The target was dihydroneopterin aldolase from an unclassified Ferrovum, possibly a single domain of the enzyme.

Target sequence: MSHYTCTIEDLHATVHLGVHAFEKTGPQDILVNVTLTIPFQAMRKIKQLSDTVDYEPIRDFIQGWSKKEHVELIEHLLHDLVDFCFNDQRVAHVAASIKKTAVFSEVDGVGIGVSTTRSDWQHLQGAREIT

Starting nanobody (numbered sequentially, not by an antibody scheme): DVQLQESGGGLVQAGGSLRLSCAASGSIFRFSSMGWWRQAPGKEREFVARIFINGYTNLADSVKGRFTISIDSAENTLALQMNRLKPEDTAVYYCFARDGRDYWGQGTQVTVSS

The two are predicted to dock like this:
């Protein structure tokens, strides 16, 4: 099945993040990657520039994290990002990752990622409401 | 610990309007998103509207053009303006907020009479 991808690669953002004492003294830099998959038929109705896939709302969402109170778990940021990406009804699959860039000097970053379909994500959301 | 409290529900005639409000036990600007879901008798809870930290909003097709979601900065509340109400809008309306975890209010009843 034909599809388009829309990518944001290595978006820099700042956020108050982490469980360690040294992480709670100030914000830290992260790198965010997002790949959206959109079925080709969902793009058939593009008639003007405003109808194209727009990455700017996703950039603005991630940049808004600098206003958040301290977040202990990086998984929560990732979850919220994927949830926002699926708010565009044309999106069928999201792959996203978040990396902390200053944890170890010998690596470019450490973090987590997810790859999921819309239907799998909806199922997971239901499961999260159960303790 | 977050608590959400809805208000503004009630009985209204078809074609009328209601405004729901949701207050959190702290600043609502901590959340990545907030929104409204509803549940009619014998039905599953369904999405109504959502607003994200970046100001982006999304509404269910069934309420587009009739409902508006917003943040009331002066009151520090999430609001849902419901216009041109129909009997099928009758439901318990739940405030929802997300900040890595999901938080739900206890709900407020909206009843639209014909």
């Amino acid at each position: 099945m034909s599809h388009y991808t829309c990518t944001i690669e290595d978006l820099h953002a700042t956020v108050h993040l982490g469980v360690h004492a040294f992480e709670k003294t100030g914000p830290q830099d992260i790198l965010v990657n997002v790949t959206l998959t959109i079925p080709f038929q969902a793009m058939r109705k593009i008639k003007q520039l405003s109808d194209t896939v727009d990455y700017e709302p996703i950039r603005d969402f991630i940049q808004g994290w600098s206003k958040k109170e301290h977040v202990e778990l990086i998984e929560h940021l990732l979850h919220d990002l994927v949830d926002f990406c699926f708010n565009d009804q044309r999106v069928a699959h999201v792959a996203a990752s978040i990396k902390k860039t200053a944890v170890f000097s010998e690596v470019d970053g450490v973090g987590i990622g997810v790859s999921t379909t819309r239907s799998d994500w909806q199922h997971l959301q239901g499961a999260r409401e159960i303790t | 610990d977050v608590q959400l409290q809805e208000s503004g529900g009630g009985l209204v005639q078809a074609g009328g309007s209601l405004r729901l409000s949701c207050a959190a036990s702290g600043s609502i600007f901590r959340f990545s998103s907030m929104g409204w879901w509803r549940q009619a008798p014998g039905k599953e809870r369904e999405f109504v509207a959502r607003i994200f930290i970046n100001g982006y909003t999304n509404l269910a097709d069934s309420v587009k053009g009739r409902f508006t979601i917003s943040i009331d900065s002066a009151e520090n509340t999430l609001a849902l303006q419901m216009n041109r109400l129909k009997p099928e809008d009758t439901a318990v309306y739940y405030c929802f907020a997300r900040d890595g975890r999901d938080y739900w209010g206890q709900g407020t009843q909206v009843t639209v009479s014909s």

All structures and effects on binding were computed rather than measured, and these predictions may be mistaken.

The replacement Ser32Glu, in CDR1 of the nanobody, was predicted to diminish binding. In the parent sequence, Ser32 lay against target Phe61 and Asp80 and formed hydrogen bonds with target Lys68 and Asp80. The mutant could not be placed reliably on the target. Glutamate might have paired with Lys68, but it probably brought too long a side chain into a confined site, along with a negative charge next to Asp80. Ser32 was retained.

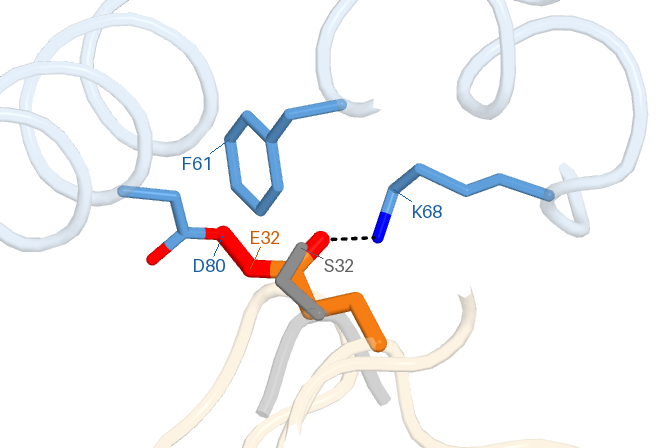
Ser32Glu is shown near target Phe61, Lys68 and Asp80, with the old side chain in gray, the new one in orange and target residues in blue, as in the other close-ups. These views use one predicted model apiece and draw its polar contacts as dashes; the text follows the consensus of the predictions, so the two can differ.

The CDR2 mutant Phe52Leu underperformed in silico and was not kept. The ring of Phe52 had rested on target Phe61, Phe84 and Asn87, whereas the leucine mutant had no well-defined binding mode. Leucine is also hydrophobic, but it is smaller and lacks a flat face, so it may have covered this aromatic patch less well.

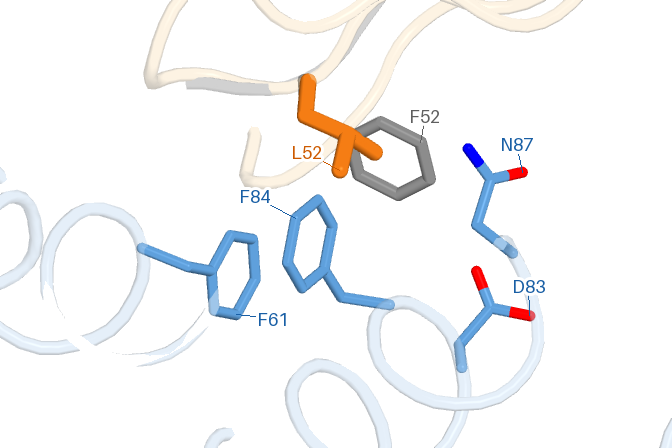
Phe52Leu is overlaid on the pose of its parent, with target Phe61, Asp83, Phe84 and Asn87.

With Phe96Tyr, at the base of CDR3, computed binding was essentially unchanged. Neither ring made a persistent contact with the target. Further along the loop, nanobody Arg98 gained a salt bridge to target Asp80, while Arg101 lost its contact with target His76. Nanobody Asp99 lost both its salt bridge to target Lys68 and its unfavorable proximity to target Asp80. These shifts may have offset one another, and the parent sequence kept Phe96.

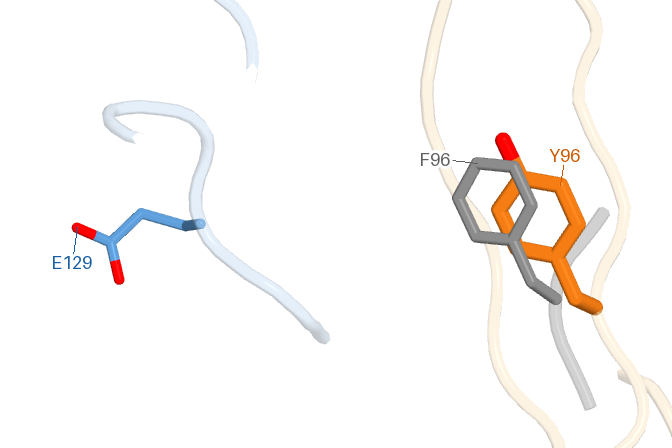
Phe96Tyr is shown with target Glu129.

Gly100Leu, in CDR3, made the nanobody less likely to bind, by the model. The backbone of Gly100 had formed hydrogen bonds with target Asp80 and Arg128, and the mutant yielded no dependable complex. Having no side chain, glycine can approach a surface closely and adopt backbone angles that are costly for other residues. Leucine could have interfered in either respect, and glycine stayed.

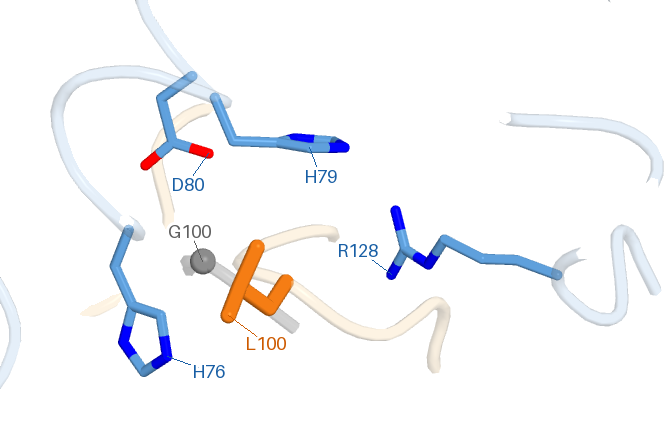
Gly100Leu is shown among target His76, His79, Asp80 and Arg128.

Phe52Trp was predicted to boost binding greatly. Where phenylalanine had met target Phe61, Phe84 and Asn87, tryptophan lay against Asp83, Phe84 and Asn87. In CDR1, nanobody Arg30 also gained a salt bridge to target Glu69. The broader indole ring probably covered more of the helical surface around Phe84, which would fit the earlier result with the smaller leucine. This mutant became the parent sequence.

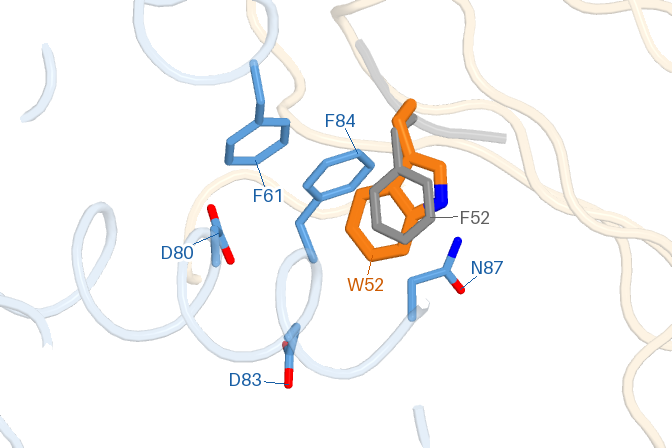
Phe52Trp is shown beside target Phe61, Asp80, Asp83, Phe84 and Asn87.

Computed binding fell sharply with Arg98Tyr, in CDR3. Arg98 had formed a salt bridge with target Asp83, although it also sat near the like charge of target Arg128. No credible pose emerged for the mutant. Tyrosine removed the possible repulsion, but the loss of the ion pair, or the difficulty of fitting a rigid ring there, apparently mattered more. The arginine was kept.

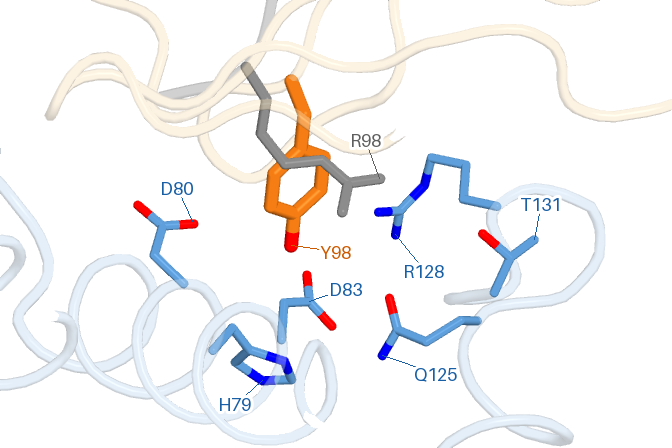
Arg98Tyr is shown with target His79, Asp80, Asp83, Gln125, Arg128 and Thr131.

The CDR2 replacement Arg50Lys was predicted to weaken binding and was discarded. Arg50 had formed a salt bridge with target Asp83 in the starting design, but it had no stable target contact in the Trp52 parent, and lysine had none either. Elsewhere, target Glu69 lost its salt bridge to nanobody Arg30 and instead touched Ser27 and formed a hydrogen bond with its backbone. Direct contacts at position 50 did not explain the result.

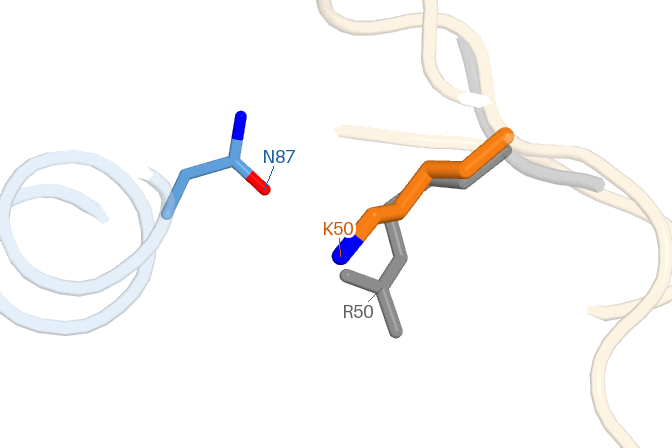
Arg50Lys is shown with target Asn87.

Asn58Gly, also in CDR2, underperformed the parent sequence in silico. The amide of Asn58 had formed a hydrogen bond with target Asn87, which glycine only grazed, and the salt bridge from nanobody Arg30 to target Glu69 disappeared as well. Loss of the hydrogen bond was the simplest explanation, although glycine may also have loosened the backbone. Asn58 remained in place.

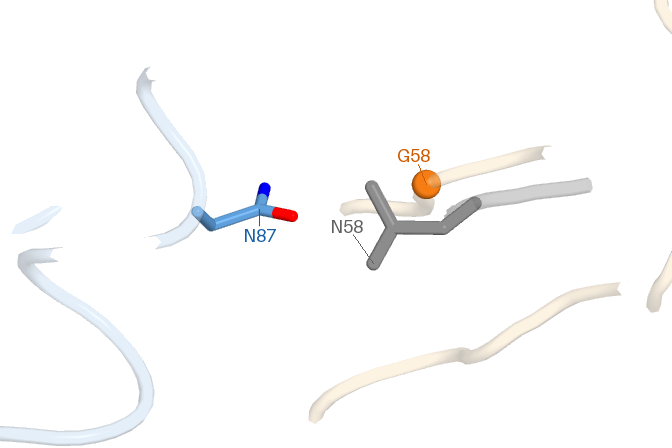
Asn58Gly is shown next to target Asn87.

The Trp52Met mutant was much less likely to bind, by the model, and was dropped. Tryptophan had covered target Asp83, Phe84 and Asn87, but with methionine the position of the nanobody became uncertain. Together with the leucine mutant, this suggested that hydrophobicity alone was insufficient at position 52 and that the site favored a broad, rigid ring.

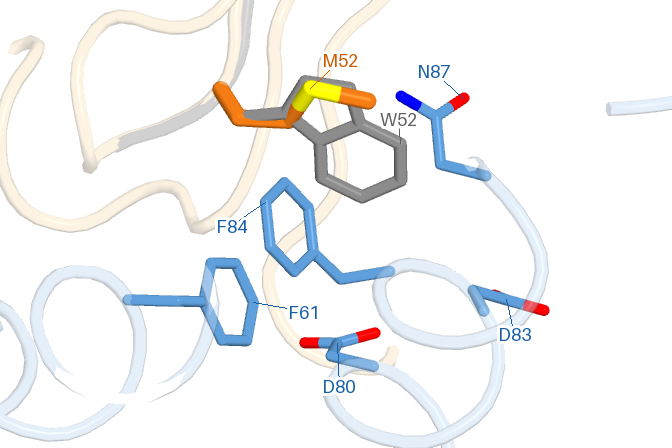
Trp52Met is overlaid on the pose of its parent, with target Phe61, Asp80, Asp83, Phe84 and Asn87.

Ser32Leu was predicted to diminish binding severely. Leucine could not reproduce the hydrogen bonds from the serine hydroxyl toward target Lys68 and Asp80, and despite the nearby target Phe61, no convincing complex was obtained. Because a charged and a nonpolar replacement had both done poorly, the likely requirement was a small side chain able to form hydrogen bonds. Serine was again retained.

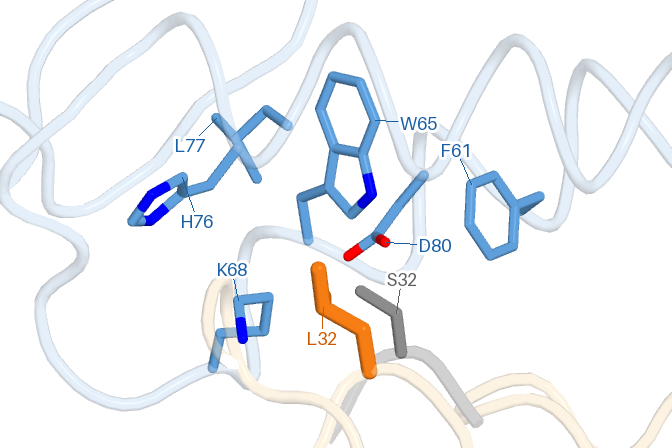
Ser32Leu is shown among target Phe61, Trp65, Lys68, His76, Leu77 and Asp80.

Arg30Met, in CDR1, left computed binding about where it was. Methionine preserved the backbone hydrogen bond to target Lys68 but lost the packing and salt bridge that arginine had made with target Glu69. Meanwhile, nanobody Ser27 came into contact with Glu69, and Ile53 gained a backbone hydrogen bond to target Lys67. The salt bridge thus appeared dispensable, perhaps because it was exposed to solvent or because the new contacts compensated. Its loss in other mutants was therefore weak evidence of a cause. The parent sequence kept Arg30.

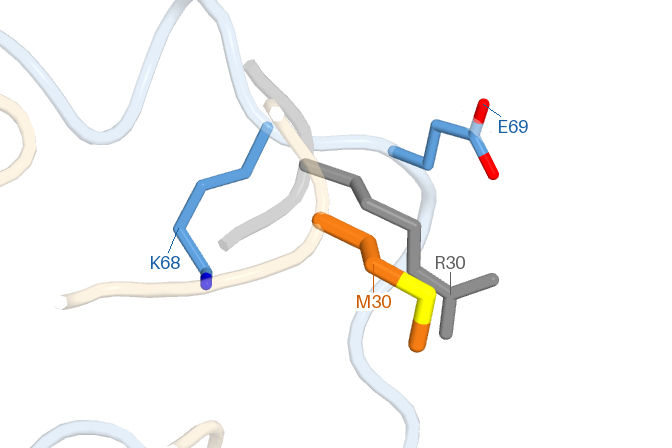
Arg30Met is shown with target Lys68 and Glu69.

Computed binding went down with Trp52Tyr. Tyrosine rested on target Phe61, Phe84 and Asn87 and added a hydrogen bond to Asn87, but it lacked the contact that tryptophan had made with Asp83. The surrounding changes resembled those of Arg30Met: nanobody Ser27 met target Glu69, Ile53 bonded through its backbone to target Lys67, and the Arg30 salt bridge was lost. Unlike leucine and methionine, this aromatic residue supported a defined complex, yet its hydrogen bond apparently did not make up for the smaller ring. Trp52 stayed.

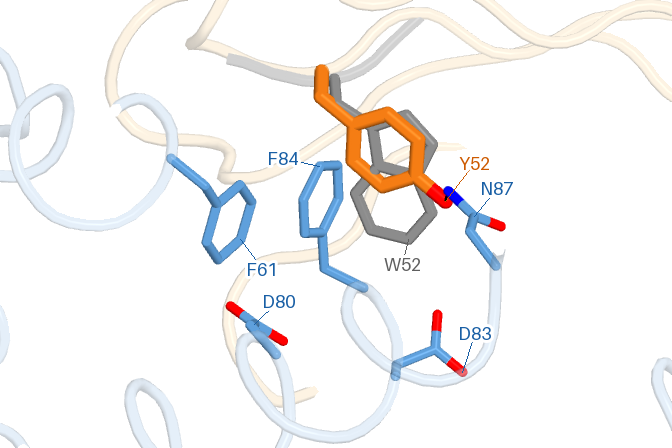
Trp52Tyr is shown beside target Phe61, Asp80, Asp83, Phe84 and Asn87.

The CDR3 replacement Asp99Gly was predicted to weaken binding and was not adopted. In this parent, Asp99 made only marginal contact with target Lys68, His76 and Asp80, and glycine only brushed Asp80. Target Glu69 lost its salt bridge to nanobody Arg30 while gaining a contact with Ser27 and a main-chain hydrogen bond with Phe29. These changes did not clearly account for the outcome. A glycine next to Gly100 may have made the loop too flexible, or the aspartate may have retained some attraction to Lys68, its salt-bridge partner in the starting design.

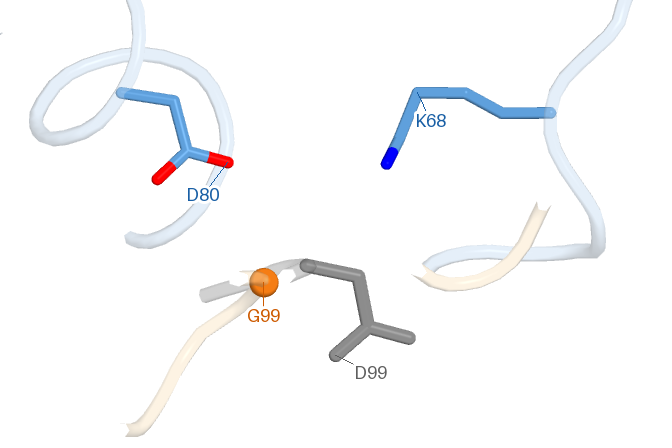
Asp99Gly is shown with target Lys68 and Asp80.

Asn54Gln, in CDR2, underperformed by a wide margin in silico. Asn54 had formed a hydrogen bond with the backbone of target Pro57 while nestling against target Asp60, Phe61 and Phe84. The mutant did not settle into a reliable pose. Glutamine carries the same amide on a chain longer by one methylene group, so the site seemed to depend on exact reach as well as chemistry. Asparagine was kept.

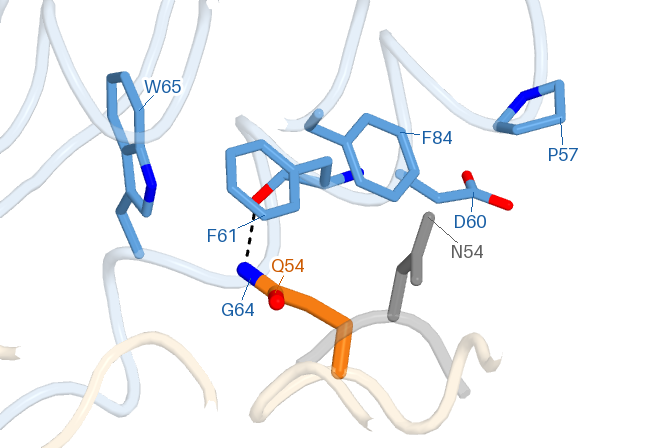
Asn54Gln is shown among target Pro57, Asp60, Phe61, Gly64, Trp65 and Phe84.

With Tyr56Leu, in CDR2, computed binding went up. Both residues lay against target Phe84, and the only new contact was a distant one, between the backbone of nanobody Ser27 and target Glu69. In contrast to position 52, this position did not need an aromatic ring. The more compact leucine may have fitted better against Phe84, although the contacts did not establish this. The replacement joined Trp52 in the parent sequence.

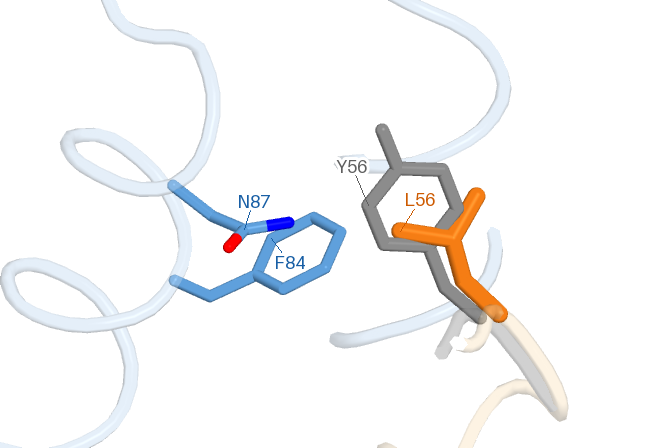
Tyr56Leu is shown with target Phe84 and Asn87.

The CDR2 replacement Ile53Thr was predicted to weaken binding substantially. Ile53 had fitted against target Phe61, Gly64 and Lys68, and the mutant could not be docked with any certainty. Threonine is branched in the same way but is shorter and polar. It probably left part of this site unfilled and put a hydroxyl against a largely nonpolar surface. Ile53 was retained.

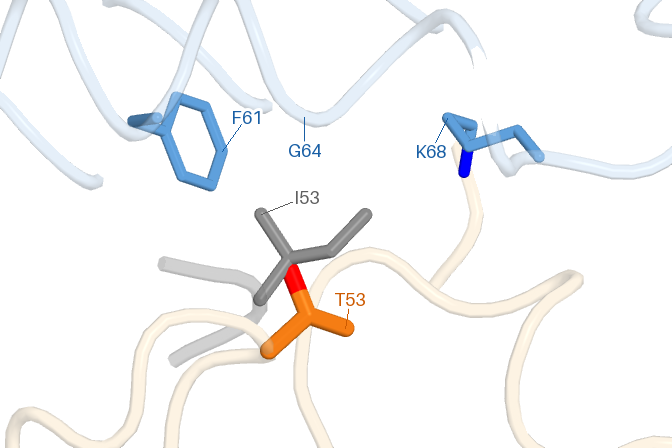
Ile53Thr is shown beside target Phe61, Gly64 and Lys68.

The CDR1 mutant Ile28Val outperformed the parent sequence in silico and was carried forward. Neither residue had a lasting contact with the target, and no contacts were gained or lost elsewhere, so the interface did not explain the improvement. An indirect effect on the shape of the loop was possible.

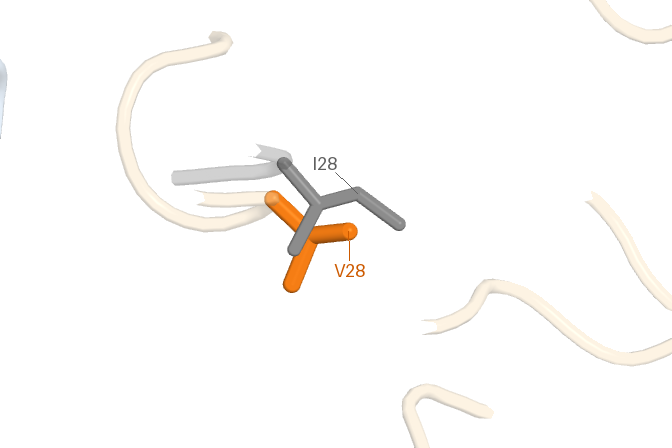
Ile28Val is shown with no target residue close enough to be drawn.

The best design overall combined Ile28Val, Phe52Trp and Tyr56Leu. Its interface was modelled with confidence, and it was predicted to bind far better than the starting nanobody.

Final sequence: DVQLQESGGGLVQAGGSLRLSCAASGSVFRFSSMGWWRQAPGKEREFVARIWINGLTNLADSVKGRFTISIDSAENTLALQMNRLKPEDTAVYYCFARDGRDYWGQGTQVTVSS

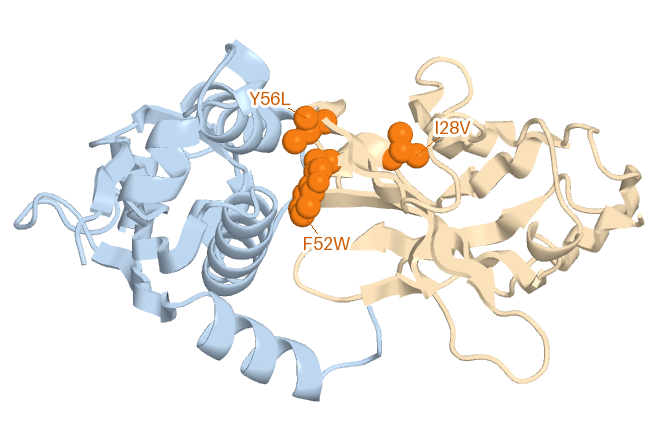
The final complex is shown with the target in pale blue, the nanobody in pale orange and the side chains that differ from the start as orange spheres.

Taken together, the predictions favored close, largely nonpolar coverage of target Phe61 and Phe84 by CDR2. Nanobody position 52 did best with tryptophan, which in the final complex spanned target Phe61, Asp83, Phe84 and Asn87. Around it, the preferred residues were a nonpolar isoleucine at 53, a short amide at 54 for the backbone of target Pro57, leucine at 56 against Phe84, and asparagine at 58 for target Asn87.

The neighboring charged surface favored a small hydroxyl at nanobody position 32 for target Lys68 and Asp80, arginine at 98 for target Asp83, and glycine at 100 for backbone bonds to target Asp80 and Arg128. Asp99, which paired with target Lys68 in the final complex, was also preferred, as were Arg50 and Val28 for reasons the contacts left unclear. Positions 30 and 96 tolerated the replacements tried. The predictions argued against larger side chains at 32, 54 and 100, nonaromatic ones at 52, a smaller polar one at 53, glycine at 58 or 99, and exchanging the charge at 98 for a ring.